Interviewer: The target is a response regulatory domain-containing protein: MRKILAVDDDKDILEVLQFILEDSGYQVDTLSDGHQLFECLNNSLPDLILMDIMLNGLDGRDLCKNVKLNIKTHSIPVIMISASHTISDVLKQDCAPDDFLAKPFDINILLNKIQRQFAA

The starting nanobody, numbered sequentially along its chain, is: QVQLQESGGGLVQPGGSLRLSCIASGRTSSLGVMGWFRQVPGKERTFVSGINLGSDGTYYVNSVKGRFTISRDRAKNTVYLQMNSLKPEDTAVYYCAALDGREWTLYWGQGTQVTVSS

Backbone model:
Amino acid sequence: MRKILAVDDDKDILEVLQFILEDSGYQVDTLSDGHQLFECLNNSLPDLILMDIMLNGLDGRDLCKNVKLNIKTHSIPVIMISASHTISDVLKQDCAPDDFLAKPFDINILLNKIQRQFAA
Amino acid sequence: QVQLQESGGGLVQPGGSLRLSCIASGRTSSLGVMGWFRQVPGKERTFVSGINLGSDGTYYVNSVKGRFTISRDRAKNTVYLQMNSLKPEDTAVYYCAALDGREWTLYWGQGTQVTVSS
Repeated sequence: MRKILAVDDDKDILEVLQFILEDSGYQVDTLSDGHQLFECLNNSLPDLILMDIMLNGLDGRDLCKNVKLNIKTHSIPVIMISASHTISDVLKQDCAPDDFLAKPFDINILLNKIQRQFAA
Repeated sequence: QVQLQESGGGLVQPGGSLRLSCIASGRTSSLGVMGWFRQVPGKERTFVSGINLGSDGTYYVNSVKGRFTISRDRAKNTVYLQMNSLKPEDTAVYYCAALDGREWTLYWGQGTQVTVSS
């Protein structure tokens, strides 16, 4: 069973997302405080990270960069969720995410992008 | 902007049934999921059940599986929660929620009280 770590500062969004992804056959961990990302990763490595770019007090792009620079975590696929006007900046950044999901989106598009990362 | 209006709450004896309804209006075209949360006084709101508006896939927390059924009427932009075999533990304010994929945010109804008295 593949494990997904979902990172978003809205706990209600995380709960909805957890149930959607568990219904799709994934194990899901959630993290509402992005400052604790690397503590979480040191305890357990997911098979994929979903991360909102706008995290309270933090920028998810910086967290993604740090995931990709760390030898223990750099191979974990990262999908960033963001407003569409930031897509170019995210794709050009050093250590860019593996995929990007622009708002607005259908939840089925999110599920397809996750499946694609695991099927590669 | 999306507006959600719940109805169907009330007082029922243990073992009884209620059907909640939630009508979505406004800019509903970007909604991807609708569902129900509940809140017991003094506790955080928790998810109960949801339906994926694209695939019609449904989800339930373990405590309600087999007792609650979520469904929808696409023509009426309405989601239903059929609640059977109700227990006192199901007593809560039930909130309809809708996930707007455009803003990646939840819209909320005002809540409907469900009371299961022993």

Designer: All structures and outcomes here are computed predictions, not measurements.

Interviewer: Evaluate the effect of G32L+G54L+Y59F+G101A on affinity.

Designer: No discernible effect is predicted, so the starting design remains the baseline. L32 in CDR1 sits more firmly against target I107, while F59 in CDR2 keeps its contact with target F19 but loses the hydrogen bond to E22. L54 only grazes the target, and A101 preserves a backbone hydrogen bond to target F105.

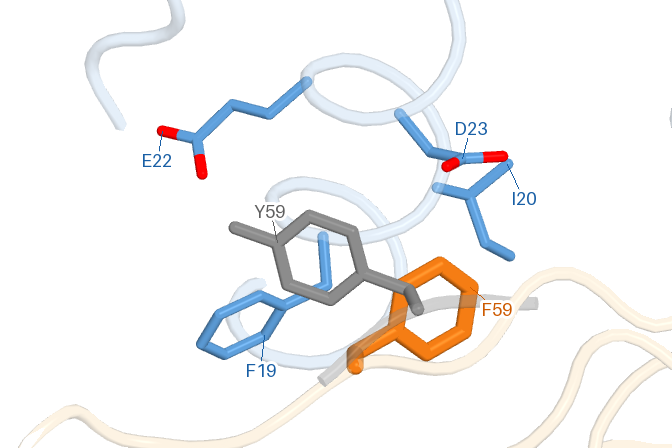
Y59F near target F19, I20, E22 and D23, with the old side chain gray, the new one orange and target residues blue. Throughout, dashed lines are the polar contacts of just the one model drawn; the text goes by what most predictions agree on, which may be fewer bonds.

Interviewer: Imagine only R102K differs from the baseline. How does affinity compare?

Designer: Predicted affinity is comparable. This CDR3 arginine rests against target P104, whereas lysine keeps the charge but only brushes that loop. Binder L106 also loses touch with target V16.

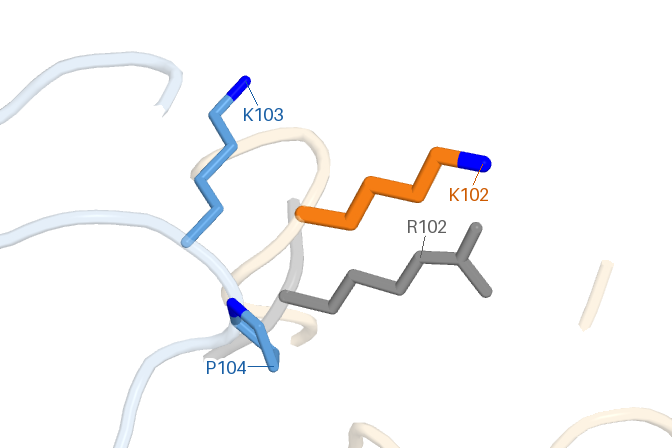
R102K beside target K103 and P104.

Interviewer: What is the expected binding outcome of S55D?

Designer: Probably unchanged binding. In CDR2, serine has no stable contact and aspartate just reaches target N108. Elsewhere, binder Y59 replaces V33 against target I20, while the G101 backbone bond and the L106 contact with target V16 disappear.

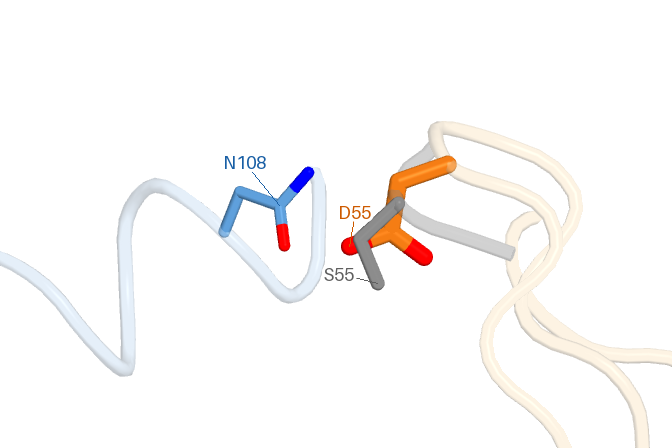
S55D beside target N108.

Interviewer: Is R102I bad news for binding?

Designer: No, the prediction is neutral. Isoleucine removes the charge and only skims target K103 and P104, which suggests that arginine's side chain contributes little here.

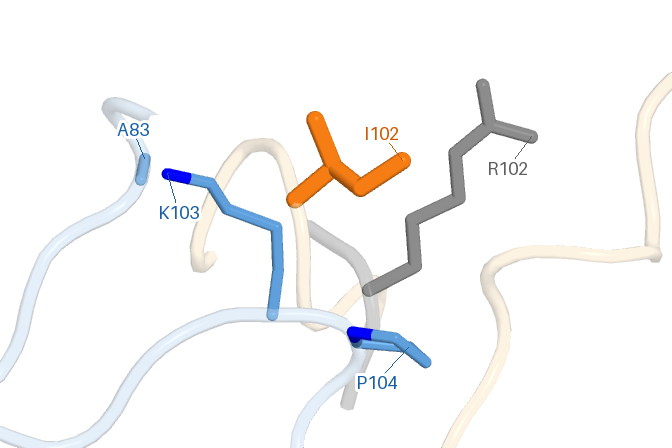
R102I with target A83, K103 and P104.

Interviewer: What's the effect of L99I+G101P+W104A+T105I?

Designer: Negative, and strongly so in the prediction, with no reliable placement on the target. All these edits are in CDR3. Alanine removes the large W104 ring from among target I13, L17, K103 and F105, and proline restricts the backbone where G101 bonds to F105. Either could hurt, but neither is isolated.

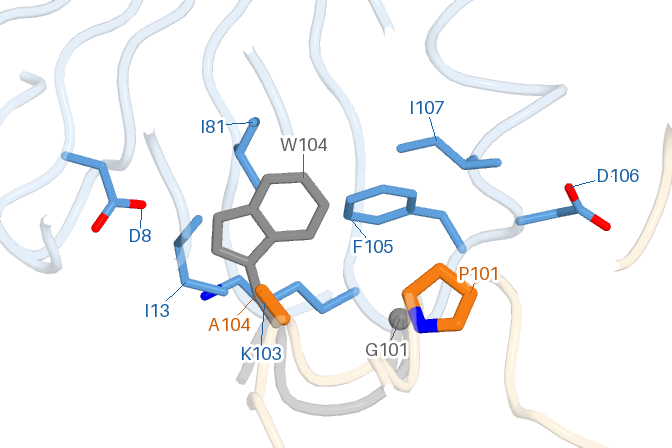
W104A and G101P, overlaid on the baseline pose, near target I13, I81, K103 and F105.

Interviewer: Would swapping to N52K+S55G+G101K+R102A improve our hit?

Designer: No, it's a predicted lateral change. K52 in CDR2 newly reaches target F19 and forms a salt bridge with D23, while G55 stays out of contact. K101 lies against target I107, and the backbone bond to F105 passes to binder A102. Binder W104 loses its contact with target K103.

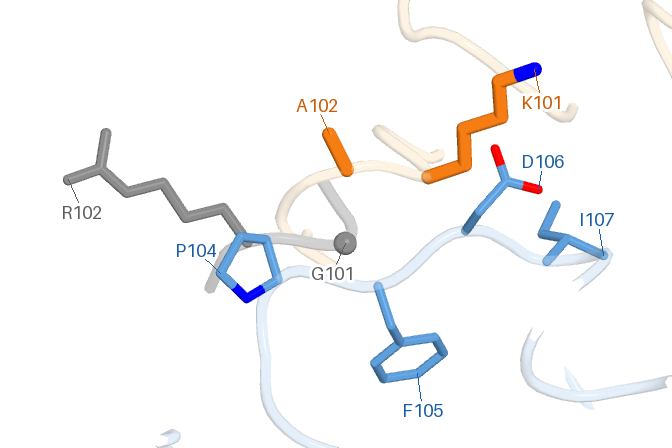
G101K and R102A along target P104, F105, D106 and I107.

Interviewer: Evaluate N52K+S55Y+L99Y+W104L.

Designer: Predicted affinity decreases sharply, and the binding arrangement becomes uncertain. The edits shrink binder W104 and put a bulky, polar-tipped tyrosine where L99 lightly meets target I13 and I107. With CDR2 changing too, the cause is unresolved.

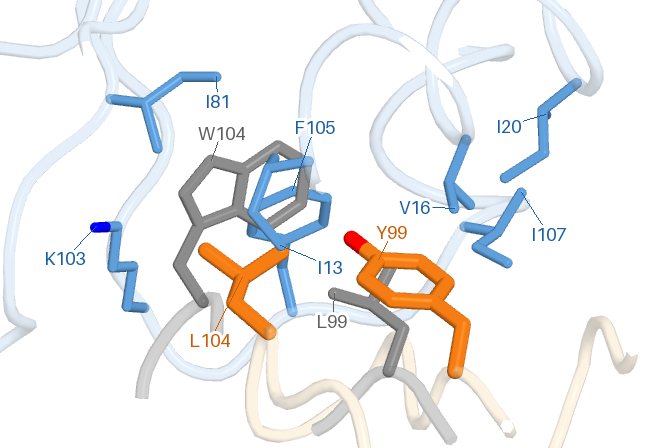
W104L and L99Y near target I13, V16, I20, F105 and I107.

Interviewer: Imagine N52R alone. How does it compare?

Designer: Predicted affinity is higher, and this becomes the baseline. Asparagine has no lasting contact, but arginine lies against target F19, forms a salt bridge with D23 and hydrogen-bonds to S24. Its length and charge plausibly suit an aromatic ring beside an acid, even though binder G101 loses its backbone bond. The earlier lysine also reaches D23 without a gain, but comes with other edits.

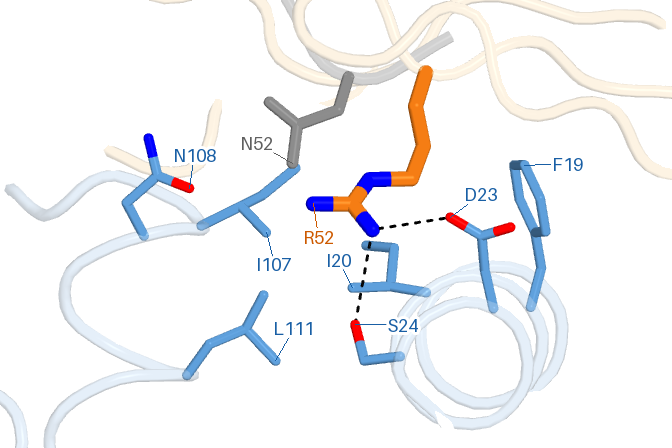
N52R beside target F19, I20, D23 and S24.

Interviewer: What's the expected outcome of L106Q?

Designer: Probably much diminished binding, with no dependable pose. This CDR3 leucine nestles against D12, I13 and V16 on a target helix. A polar amide is likely a poor match for that largely hydrophobic spot.

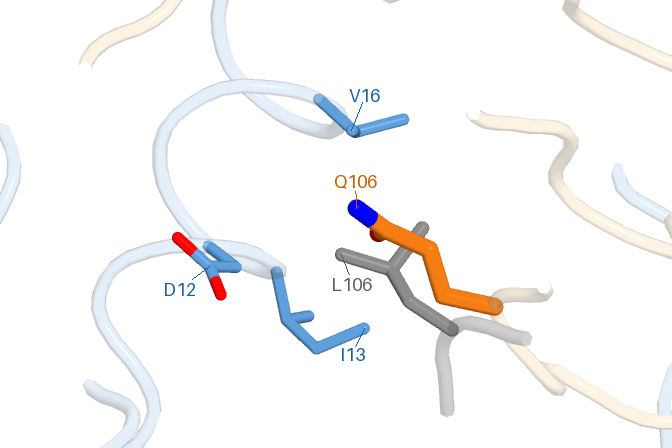
L106Q with target D12, I13 and V16.

Interviewer: Is Y59D bad news?

Designer: Yes, predicted binding suffers badly, and the complex is no longer well defined. Aspartate removes the ring lying against target F19 and puts negative charge near E22. Since the variant with phenylalanine holds level, the ring probably matters more than the hydroxyl.

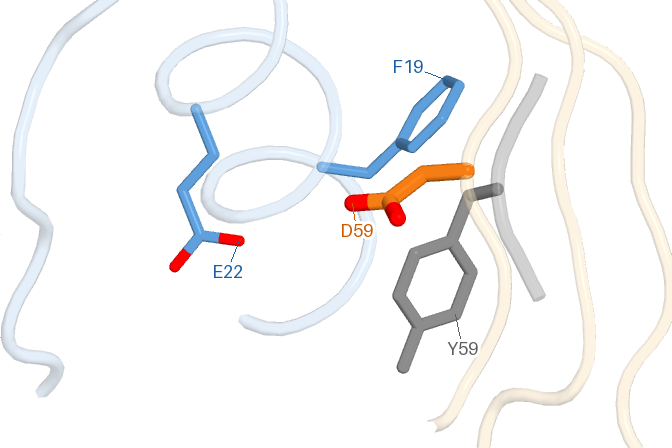
Y59D beside target F19 and E22.

Interviewer: And L106V?

Designer: Negative, by a large predicted margin, without a trustworthy pose. Valine is hydrophobic but shorter and branched nearer the backbone. Taken with glutamine, this suggests that the site at target D12, I13 and V16 needs leucine's shape as well as its greasiness.

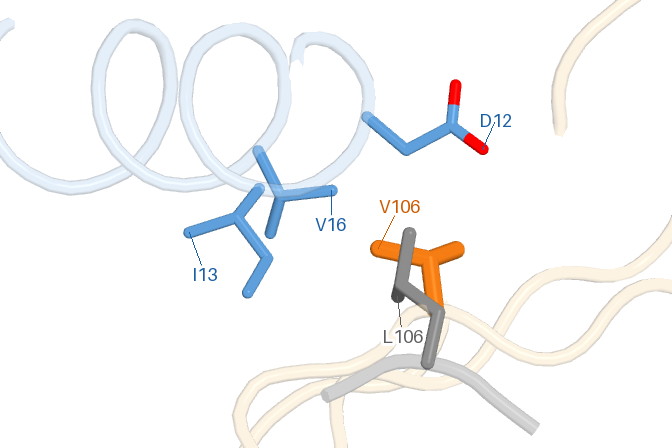
L106V with target D12, I13 and V16.

Interviewer: Would G32W+G101V+R102I+W104F improve our hit?

Designer: No, it's a large predicted setback. W32 gains contact with target I20 and I107, V101 meets I107, and I102 keeps arginine's contacts. However, the baseline's W104 hydrogen-bonds to target D8 and reaches L17, I81, K103 and L110. Phenylalanine loses these, touching only I13, F105 and I107. That shallower fit may contribute, though it isn't tested alone.

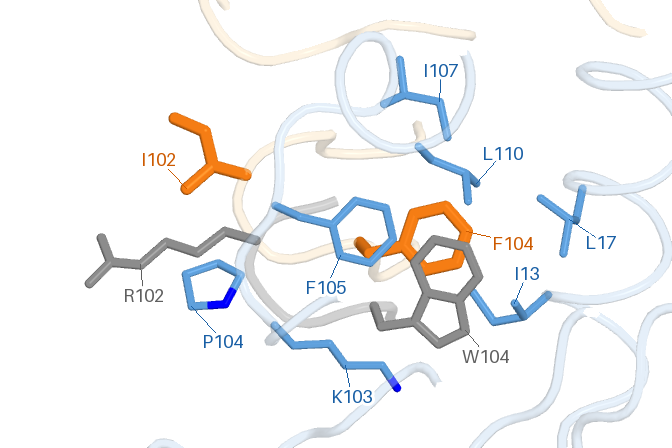
W104F and R102I near target I13, L17, P104, F105, I107 and L110.

Interviewer: Evaluate G101W.

Designer: Predicted affinity decreases. Glycine only brushes target F105, whereas tryptophan spreads over F105, D106 and I107. The added contact doesn't explain the loss, and more contact need not mean a better design.

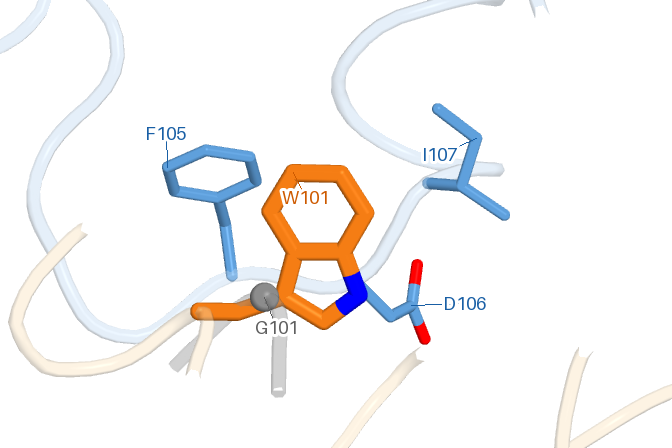
G101W along target F105, D106 and I107.

Interviewer: Imagine V33N+G50A+G57T+L106Y. How does that compare?

Designer: Predicted affinity is far lower, with no convincing docked arrangement. Asparagine puts a polar group where CDR1's V33 meets target V16, F19 and I20, and tyrosine may overfill the L106 site. The CDR2 edits also enlarge glycines close to target F19, so several explanations are possible.

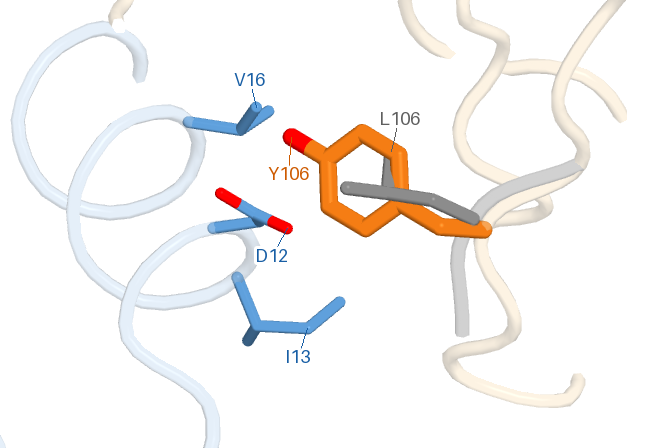
L106Y, overlaid on the baseline pose, with target D12, I13 and V16.

Interviewer: What's the expected outcome of S30I?

Designer: Probably improved binding, and it joins the baseline. Neither residue at this CDR1 position holds a contact with the target. Binder W104 shifts from target I13 and K103 toward I20 and I107, so the effect may be indirect, but the contacts leave it unexplained.

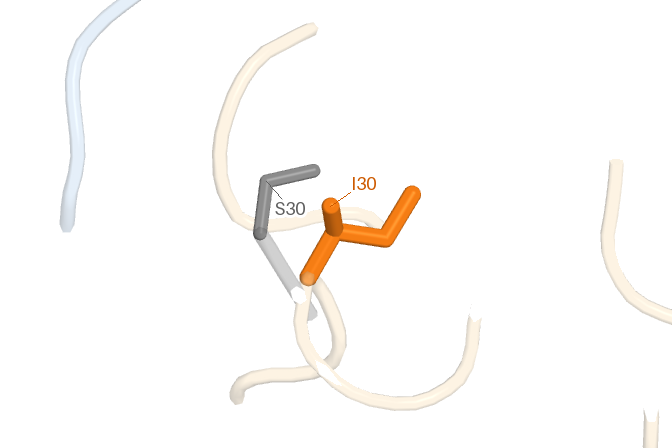
S30I, with no target residue close enough to be drawn.

Interviewer: Is G57Q+G101A+R102S+E103G bad news?

Designer: Yes, predicted binding suffers greatly. Q57 leans on target D23, while binder R52 loses its close fit against that residue and V33 loses target V16. In CDR3, A101 and G103 make only glancing contact, S102 keeps the backbone bond to target F105, and W104 moves back toward I13. Glutamine may crowd R52, but the edits can't be separated.

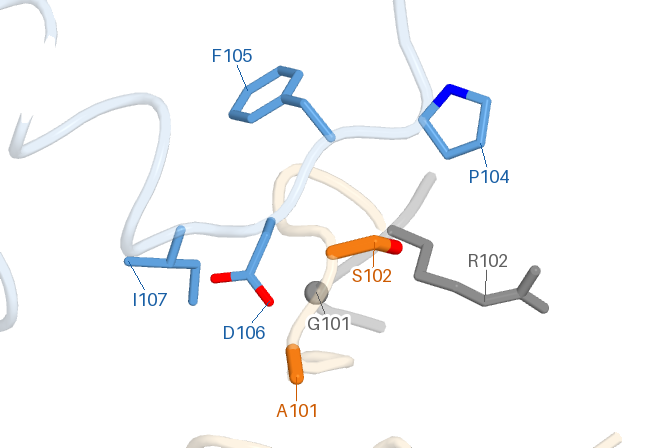
R102S and G101A along target P104, F105, D106 and I107.

Interviewer: What does G57S do?

Designer: Positive, as predicted, so it's carried forward. Glycine in CDR2 only skirts target F19 and D23, while serine hydrogen-bonds to D23. A small hydroxyl seems able to share that acid with binder R52.

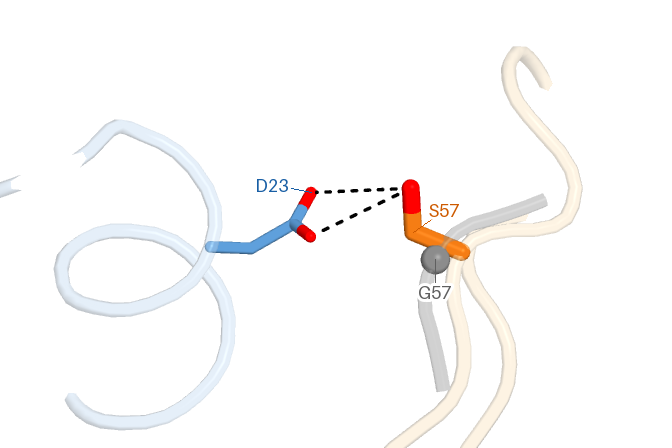
G57S beside target D23.

Interviewer: Would G101R+R102Y+E103L+W104L improve our hit?

Designer: Yes, it's a predicted improvement and the new baseline. R101 adds a salt bridge with target D106 and a backbone bond to I107. Y102 keeps the backbone bond to F105 and lies against F105 and D106. L103 retains the hydrogen bond to target K103 and adds contact with P104. L104 gives up tryptophan's reach to L17, I20 and L110. A better grip along the target loop may compensate, so tryptophan appears replaceable in this setting.

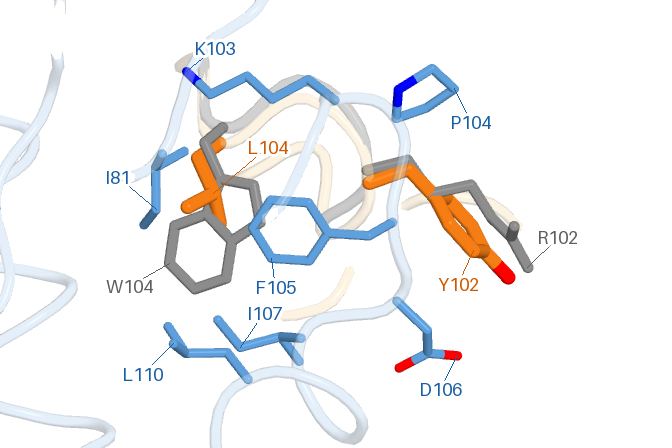
W104L and R102Y near target K103, P104, F105, D106 and I107.

Interviewer: Evaluate L31I+G32L+G54D+L99F.

Designer: Predicted affinity increases, and these edits are kept. L32 gains contact with target I20 and I107, and F99 extends leucine's contact with V16 to those same residues, while binder L104 withdraws from target K103 and I107. I31 and D54 make no stable contact. Better coverage of the hydrophobic patch is a plausible reason, although G32L also appears in an earlier neutral variant and no edit is isolated.

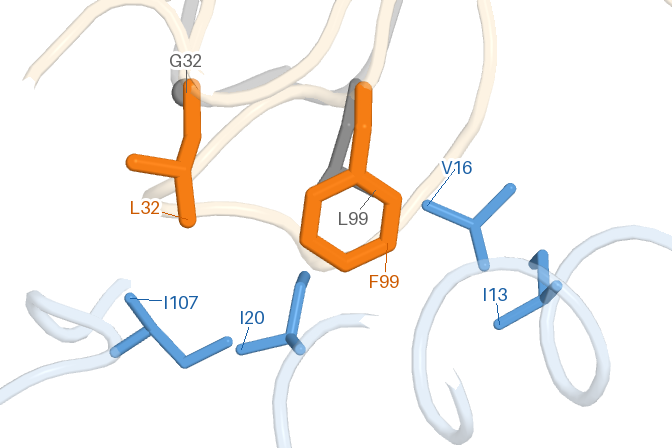
L99F and G32L near target I13, V16, I20 and I107.

Interviewer: Which design is best overall?

Designer: That last variant, predicted to bind far better than the start, with a confidently modelled interface: QVQLQESGGGLVQPGGSLRLSCIASGRTSIILVMGWFRQVPGKERTFVSGIRLDSDSTYYVNSVKGRFTISRDRAKNTVYLQMNSLKPEDTAVYYCAAFDRYLLTLYWGQGTQVTVSS

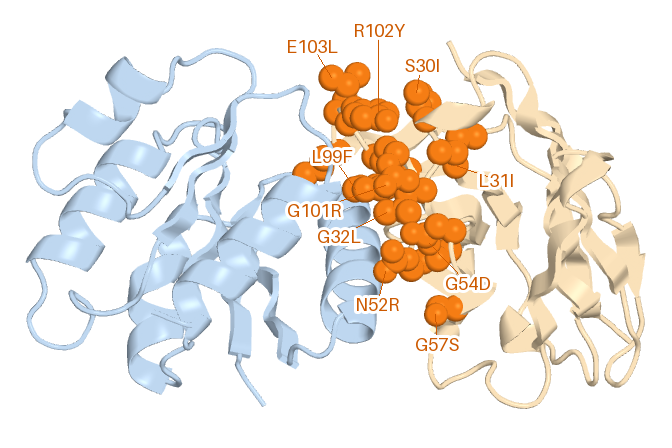
The final complex, with the target pale blue, the binder pale orange and side chains that differ from the start as orange spheres.

Interviewer: What does this target want from a binder?

Designer: The predictions favor hydrophobic cover over target I13, V16, F19, I20 and I107. The binder supplies it with L106, V33, L32 and F99, an aromatic ring at 59, and framework F37 and F47.

Around that patch, they favor complementary charges and hydrogen bonds. Binder R52 and the small, polar S57 engage target D23, each supported by an individual edit. Binder R101 pairs with target D106, and framework R45 and E44 pair with target D12 and K11. The CDR3 backbone bonds to the target stretch from K103 to I107, with binder Y102, L103 and L104 lying alongside, though these edits are supported only as a group. Isoleucine at binder position 30 is also favored, for unclear reasons.

The predictions argue against replacing binder L106, even with valine, and against aspartate at 59 or tryptophan at 101. Shrinking binder W104 calls for caution, since it comes out ahead only when the neighboring CDR3 residues change to R101, Y102 and L103.